# Mutating an antibody against a DUF4351 domain-containing protein

The surface this antibody covers runs along a helix, across a proline-rich loop and onto the next helix, with a further patch near the C-terminus. It belongs to our target, a bacterial DUF4351 domain-containing protein. Every complex here is modelled, and every binding outcome is a prediction rather than a measurement.

Target sequence: MGEARGEARGRLTEARATLLRLGGKRFGPPPASVVATLEGIADLVRLEELTDRVLDAHSWGELVPDAAQPG

Starting antibody Fv: VH: QVQLVQSGAEVKKPGASVKVSCRASGYSLDFSTFSWVRQAPGQGLEWMGWIMLQPGMSDYSQKLQGRVTMTTDTSTNTVYMELRTLQSDDTAVYYCARDVSSPSKEKKGREDIVWGQGTTVTVSS VL: DVVMTQSPLSLPVTLGQPASISCRSSQSLDDPNGGSNLNWFQQGPGQSPRRLIYKASYRDSGVPDRFSGSGSGTDFTLKISRVEAEDVGVYYCMQSYTRLYTFGGGTKVEIK

A model of the two together, with the target as the first chain:
């Protein structure tokens, strides 16, 4: 129970870190609102889908549009 | 409330290195982004680069590429900026800055930025 | 690098009068998803800088509403509706559109 939960949290943290690293390389520093939005995503599949789209997006706002509001 | 406290003033000779620290107090924010900005006496602001506390990713202005290294210590919420091969025109006040989200209900969702107090680096022969 | 050009370089104002500062970028700062990646900073004498405006028109926390930002594309303006003594200092625009940011040269606001 504890090991499986710890592994699941570790995968989410690593997925967020990977997404932020790749997006940072393309778009520069993530806004605080983007960081907060990504920290609220607890779905590994969703984080991986966002990561897959980093090469297609042109900005943090395009990649994570909910965080870009009202911008 | 987040505060940024920087290390103290430094006097260096040309050719030396300087390493300035910037410690965030308050909440620990794993994916926080820090910027370094410097200002030579009587001059404007110059953006030096940025670093994310975790995963430690950084990028630097082209002017300083190769001479600057930014690092983190997530256990102490501290970021470092090291500038090597100092010259007299590196004399400046060095600031760290951090983006945060406002905690206020009336300003919820607004971005904010917190600055360190600045660190004076004097390079003289 | 994106070049940021501010005008005027020096702006003497009378207390209570409005002030307007211009910033022009060498390329568009508009985000494909809307808004512009243009920031305004204020630095009082002997003080750390403080951000006033982000995304061209949104005020940072605690910034008085006499400060307003506007513009898009390559042309941006910071306005102070009624200048107060505490507004003395140097104002900088900064683009955050590219991954490597750049500041404008600054505009010194003084009470005449």

Residues are numbered sequentially along each chain, not by an antibody scheme. Each trial mutates the baseline, meaning the best design so far.

## Trial 1: light-chain Y58L

Q: How does light-chain Y58L bind compared with the baseline?

A: It is predicted to bind about as well. The CDR-L2 tyrosine rests on target P70, while leucine finds no lasting partner. New contacts from light-chain P32 and N33 to target E62 and P65, respectively, may compensate. The baseline keeps tyrosine.

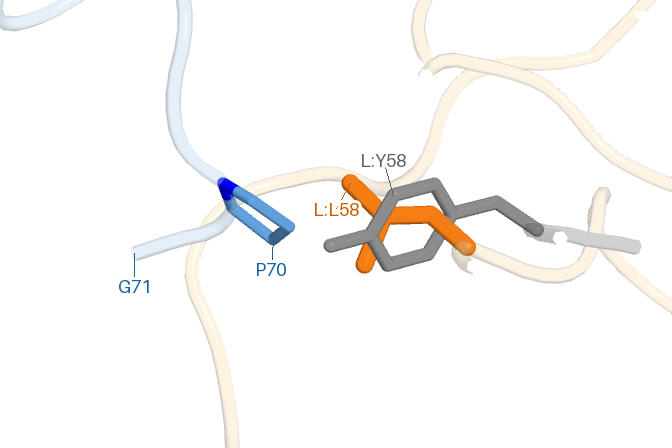
Light-chain Y58L near target P70 and G71, with the old side chain gray, the new one orange and target residues blue. The close-ups each come from a single predicted structure, whose polar contacts are dashed; the discussion ignores those that don't recur across predictions.

## Trial 2: heavy-chain W50L and light-chain G34N

Q: What should we expect from heavy-chain W50L with light-chain G34N?

A: Binding is likely far weaker, and both are dropped. The CDR-H2 tryptophan lies against target G24, G28, P29 and P30, whereas the CDR-L1 glycine has no stable contact. The variant cannot be placed reliably, and this trial alone cannot separate the mutations.

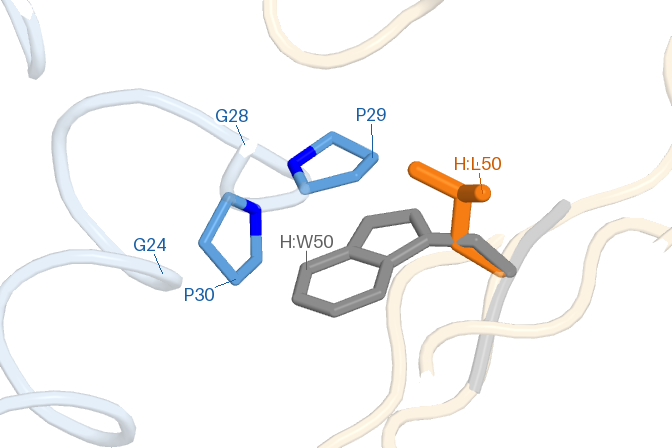
Heavy-chain W50L, overlaid on the baseline pose, beside target G24, G28, P29 and P30.

## Trial 3: light-chain Y101S

Q: Is light-chain Y101S bad news for binding?

A: No, the prediction is neither good nor bad. Serine gives up the CDR-L3 tyrosine's contact with target P29, which appears dispensable. The baseline stands.

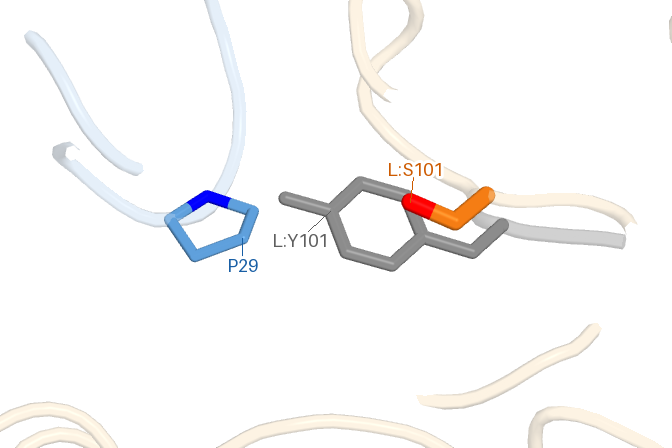
Light-chain Y101S beside target P29.

## Trial 4: heavy-chain W50L

Q: Does heavy-chain W50L alone reduce affinity?

A: Yes, predicted affinity falls sharply. Again no trustworthy pose emerges, so this mutation suffices to explain trial 2. Target G24, G28, P29 and P30 offer bare backbone and proline rings, which probably suit a broad, flat indole better than a branched leucine. Tryptophan stays.

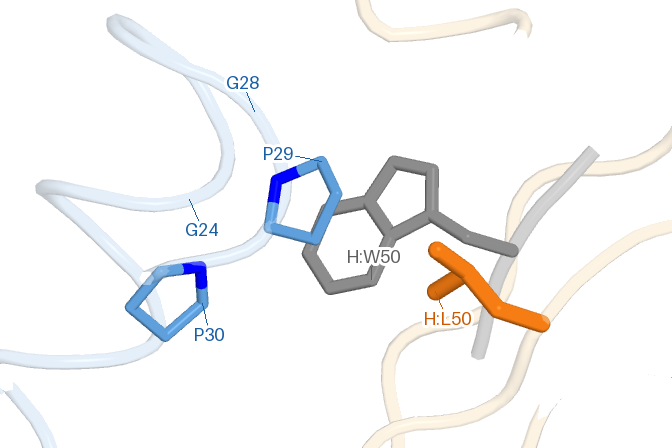
Heavy-chain W50L with target G24, G28, P29 and P30.

## Trial 5: heavy-chain M52A

Q: Is heavy-chain M52A likely to gain or lose affinity?

A: It is expected to lose affinity. The CDR-H2 methionine nestles against target L20 and P30, and alanine seems too short to reach this hydrophobic patch. Light-chain N33 also loses its packing against target G61. Methionine stays.

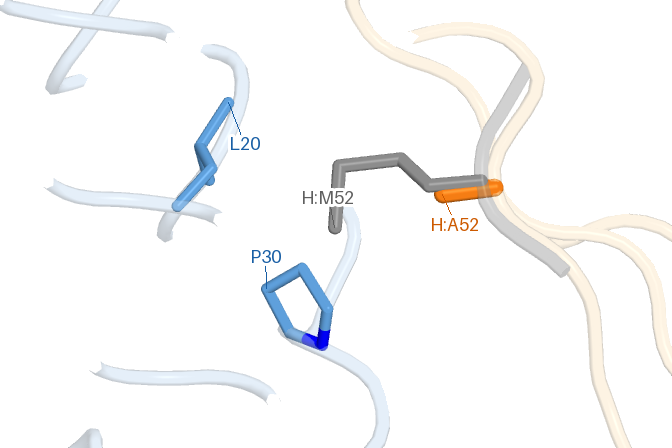
Heavy-chain M52A beside target L20 and P30.

## Trial 6: light-chain P32A and R99E

Q: How does the variant with light-chain P32A and R99E compare?

A: It is predicted to bind more weakly. In CDR-L1, proline only grazes target S59 and E62, while alanine packs against E62 and gains a backbone hydrogen bond with it. In CDR-L3, arginine rests on target F27 and G28, but glutamate merely skims that region. Light-chain N33 also stops packing against target G61. The losses may outweigh the gain, though neither mutation is isolated. Neither is kept.

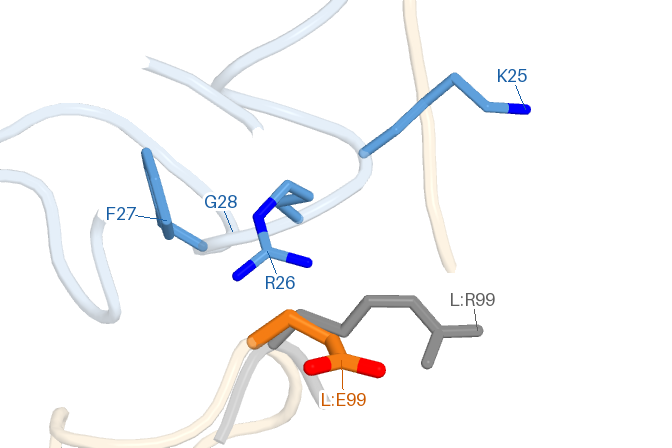
Light-chain R99E near target K25, R26, F27 and G28.

## Trial 7: heavy-chain S101F

Q: What is the expected outcome of heavy-chain S101F?

A: Binding is likely improved. The CDR-H3 serine hardly reaches target A32 and S33, whereas phenylalanine covers both, plus A36. These small side chains plausibly leave room for a ring to lie against the helix. Although heavy-chain P55 loses contact with target A17, S101F joins the baseline.

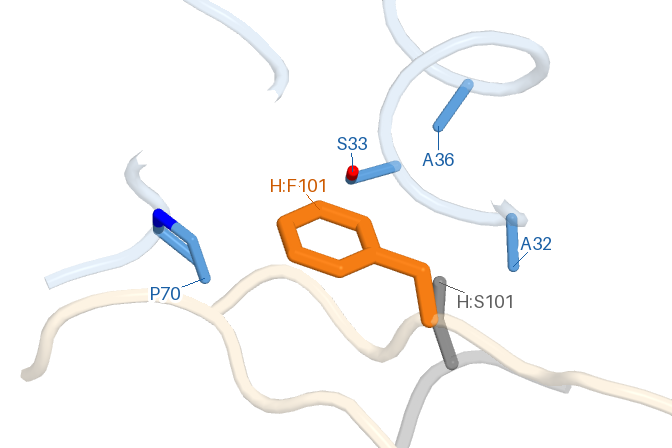
Heavy-chain S101F with target A32, S33, A36 and P70.

## Trial 8: light-chain K55Q

Q: Does light-chain K55Q spell trouble for binding?

A: No, computed binding is about the same. The CDR-L2 lysine only brushes target A68, and glutamine holds no contact, so little seems at stake. The baseline is unchanged.

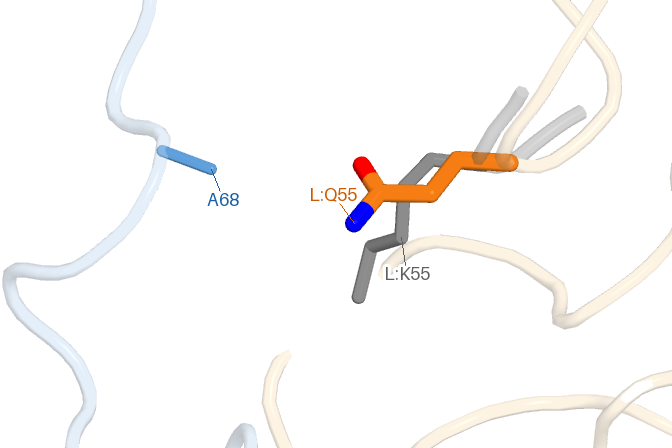
Light-chain K55Q near target A68.

## Trial 9: heavy-chain M52W

Q: Does heavy-chain M52W lower affinity?

A: Yes, modelled affinity drops steeply. Tryptophan keeps methionine's contacts with target L20 and P30 and adds G24 and P29. However, heavy-chain F31 in CDR-H1 loses target R16, A17 and E39, suggesting that the extra bulk shifts the interface. Methionine stays, apparently a better fit than either alanine or tryptophan.

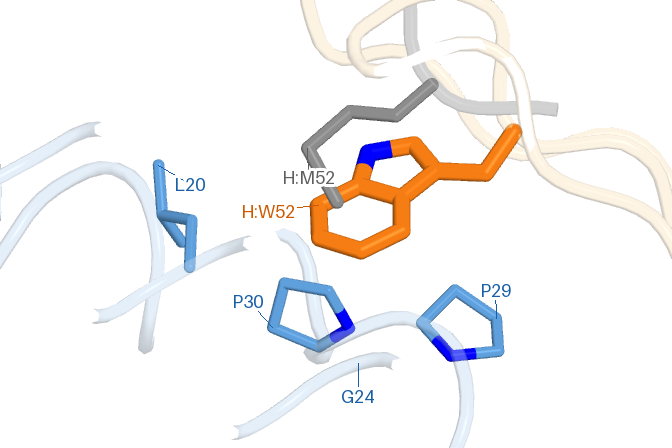
Heavy-chain M52W among target L20, G24, P29 and P30.

## Trial 10: heavy-chain D99F

Q: Should heavy-chain D99F gain or lose affinity?

A: It is predicted to lose a great deal. Both aspartate and phenylalanine scarcely touch target A32. Heavy-chain E111 trades its hydrogen bond to target S33 for packing on A32, which hardly explains so large a loss. Aspartate may support the shape of CDR-H3, and it stays.

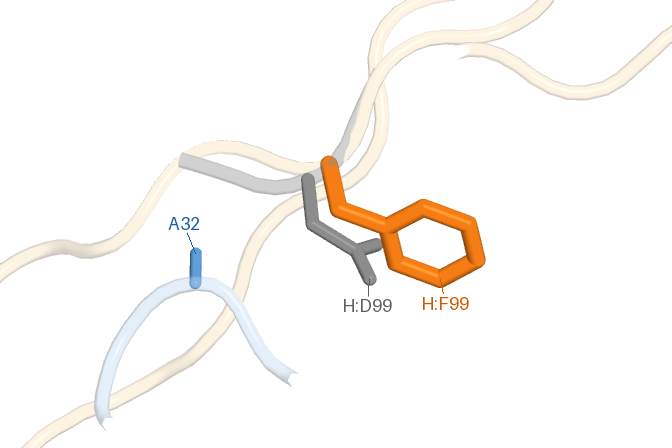
Heavy-chain D99F near target A32.

## Trial 11: heavy-chain E111L

Q: How does heavy-chain E111L bind relative to the baseline?

A: It is predicted to bind more tightly. The CDR-H3 glutamate packs against target S33 and hydrogen-bonds to it. Leucine gives up that bond but contacts target A32, S33 and A68, a largely nonpolar patch that probably prefers an uncharged partner. Heavy-chain D99 now packs against target A32 and hydrogen-bonds to its backbone, and heavy-chain F101 reaches target A67. E111L is carried forward.

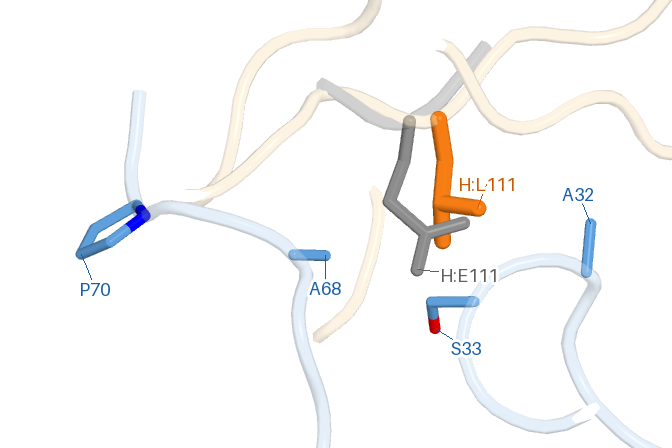
Heavy-chain E111L with target A32, S33, A68 and P70.

## Trial 12: light-chain R99W

Q: What is the outlook for light-chain R99W?

A: Binding is expected to suffer. Arginine lies along target R26, F27 and G28, and tryptophan swaps F27 for K25. Heavy-chain W50 loses target G24 and P30, and light-chain N33 loses its hydrogen bond to the backbone of target G61. The rigid ring may unsettle the wider fit, and arginine stays.

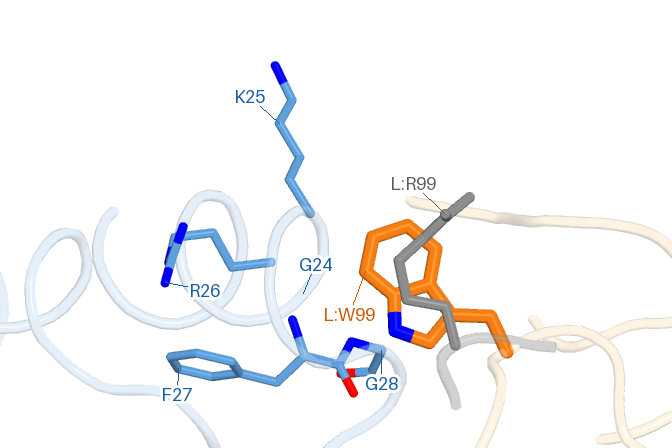
Light-chain R99W beside target G24 through G28.

## Trial 13: light-chain Y58V

Q: Is light-chain Y58V bad news?

A: No, predicted binding holds roughly level. Tyrosine now contacts target Q69 and P70, while valine just grazes P70. Heavy-chain K108 packing and G109 backbone hydrogen bonds with the target's tail also slip, suggesting these contacts contribute little. The baseline stands.

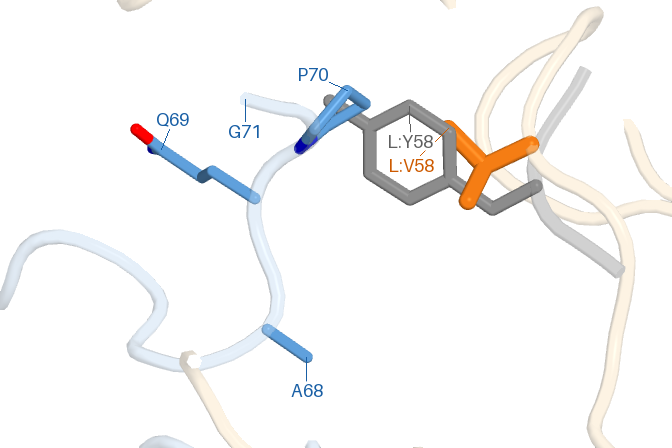
Light-chain Y58V near target A68 through G71.

## Trial 14: light-chain R99D

Q: Does light-chain R99D reduce affinity?

A: Yes, computed affinity decreases greatly. Arginine's packing against target R26, F27 and G28 gives way to glancing contact with G28 and P29, and heavy-chain W50 loses target P30. An acid might look attractive near target K25 and R26, but the substitutions here suggest that arginine's reach and flexibility matter more than charge pairing. Arginine stays.

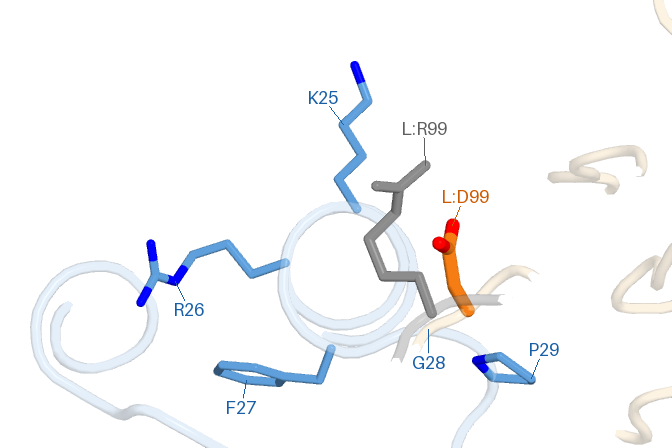
Light-chain R99D beside target K25 through P29.

## Trial 15: light-chain R59S

Q: Is light-chain R59S likely to gain or lose affinity?

A: Probably neither, as predicted affinity holds. The CDR-L2 arginine touches G71, the target's terminal residue, and serine lets go. A chain end may be too mobile to offer much grip. The mutation is not adopted.

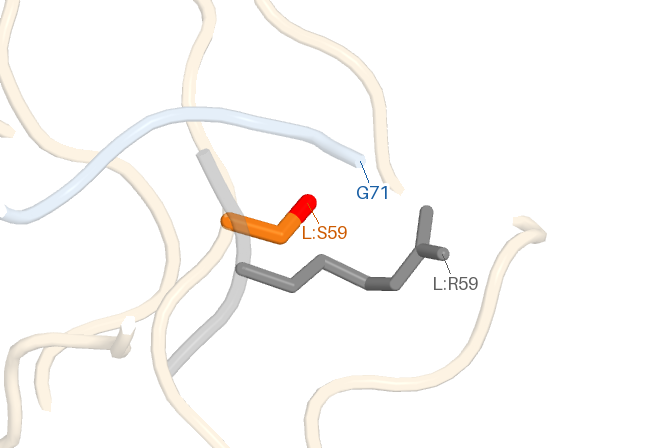
Light-chain R59S near target G71.

## Trial 16: heavy-chain Q54Y and M57I

Q: How does the variant with heavy-chain Q54Y and M57I compare?

A: It is predicted to bind more tightly. In CDR-H2, glutamine only skims target T13, while tyrosine hydrogen-bonds to target E14 and rests on A17, as suits a ring with a polar tip. Isoleucine contacts target R21, perhaps along its hydrocarbon stem, whereas methionine contacts K25. Light-chain Y54 gains target P70, while heavy-chain F101 and K108 shed some tail contacts. Both mutations are kept, and neither can be credited alone.

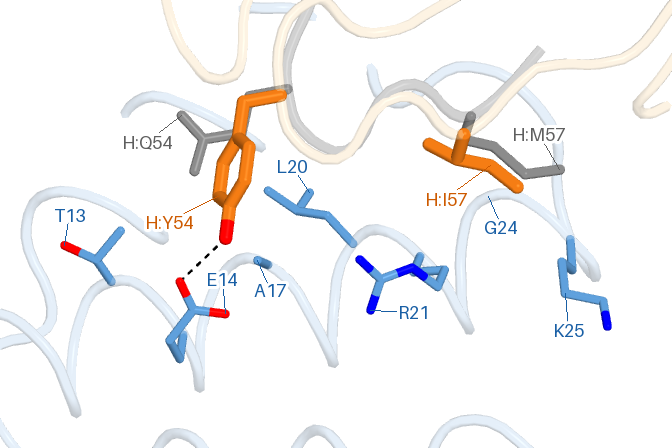
Heavy-chain Q54Y and M57I with target T13, E14, A17, R21 and K25.

## What this target wants from a binder

The best design carries heavy-chain Q54Y, M57I, S101F and E111L, and is predicted to bind far better than the start.

Final sequence: VH: QVQLVQSGAEVKKPGASVKVSCRASGYSLDFSTFSWVRQAPGQGLEWMGWIMLYPGISDYSQKLQGRVTMTTDTSTNTVYMELRTLQSDDTAVYYCARDVFSPSKEKKGRLDIVWGQGTTVTVSS VL: DVVMTQSPLSLPVTLGQPASISCRSSQSLDDPNGGSNLNWFQQGPGQSPRRLIYKASYRDSGVPDRFSGSGSGTDFTLKISRVEAEDVGVYYCMQSYTRLYTFGGGTKVEIK

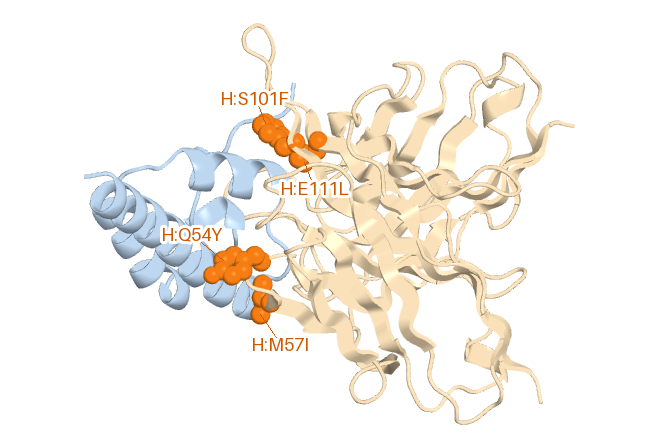
The final complex, with the target pale blue, the binder pale orange and the mutated side chains as orange spheres.

Around target L20 to P30, the predictions favor a broad aromatic at heavy-chain 50, a flexible, medium-sized hydrophobic residue at heavy-chain 52 and a long arginine at light-chain 99. On the helix bearing target A32, S33 and A36, they favor nonpolar cover from heavy-chain F101 and L111. Along target E14 to R21, they favor heavy-chain Y54 and I57, tested only together.

Light-chain K55, Y58, R59 and Y101 tolerate the replacements tried, with no clear gain. The predictions argue against shrinking heavy-chain W50, making heavy-chain M52 much smaller or bulkier, and putting an acid or a large ring at light-chain 99. They also warn against an aromatic in place of heavy-chain D99, a residue that seems to matter even when it hardly touches the target.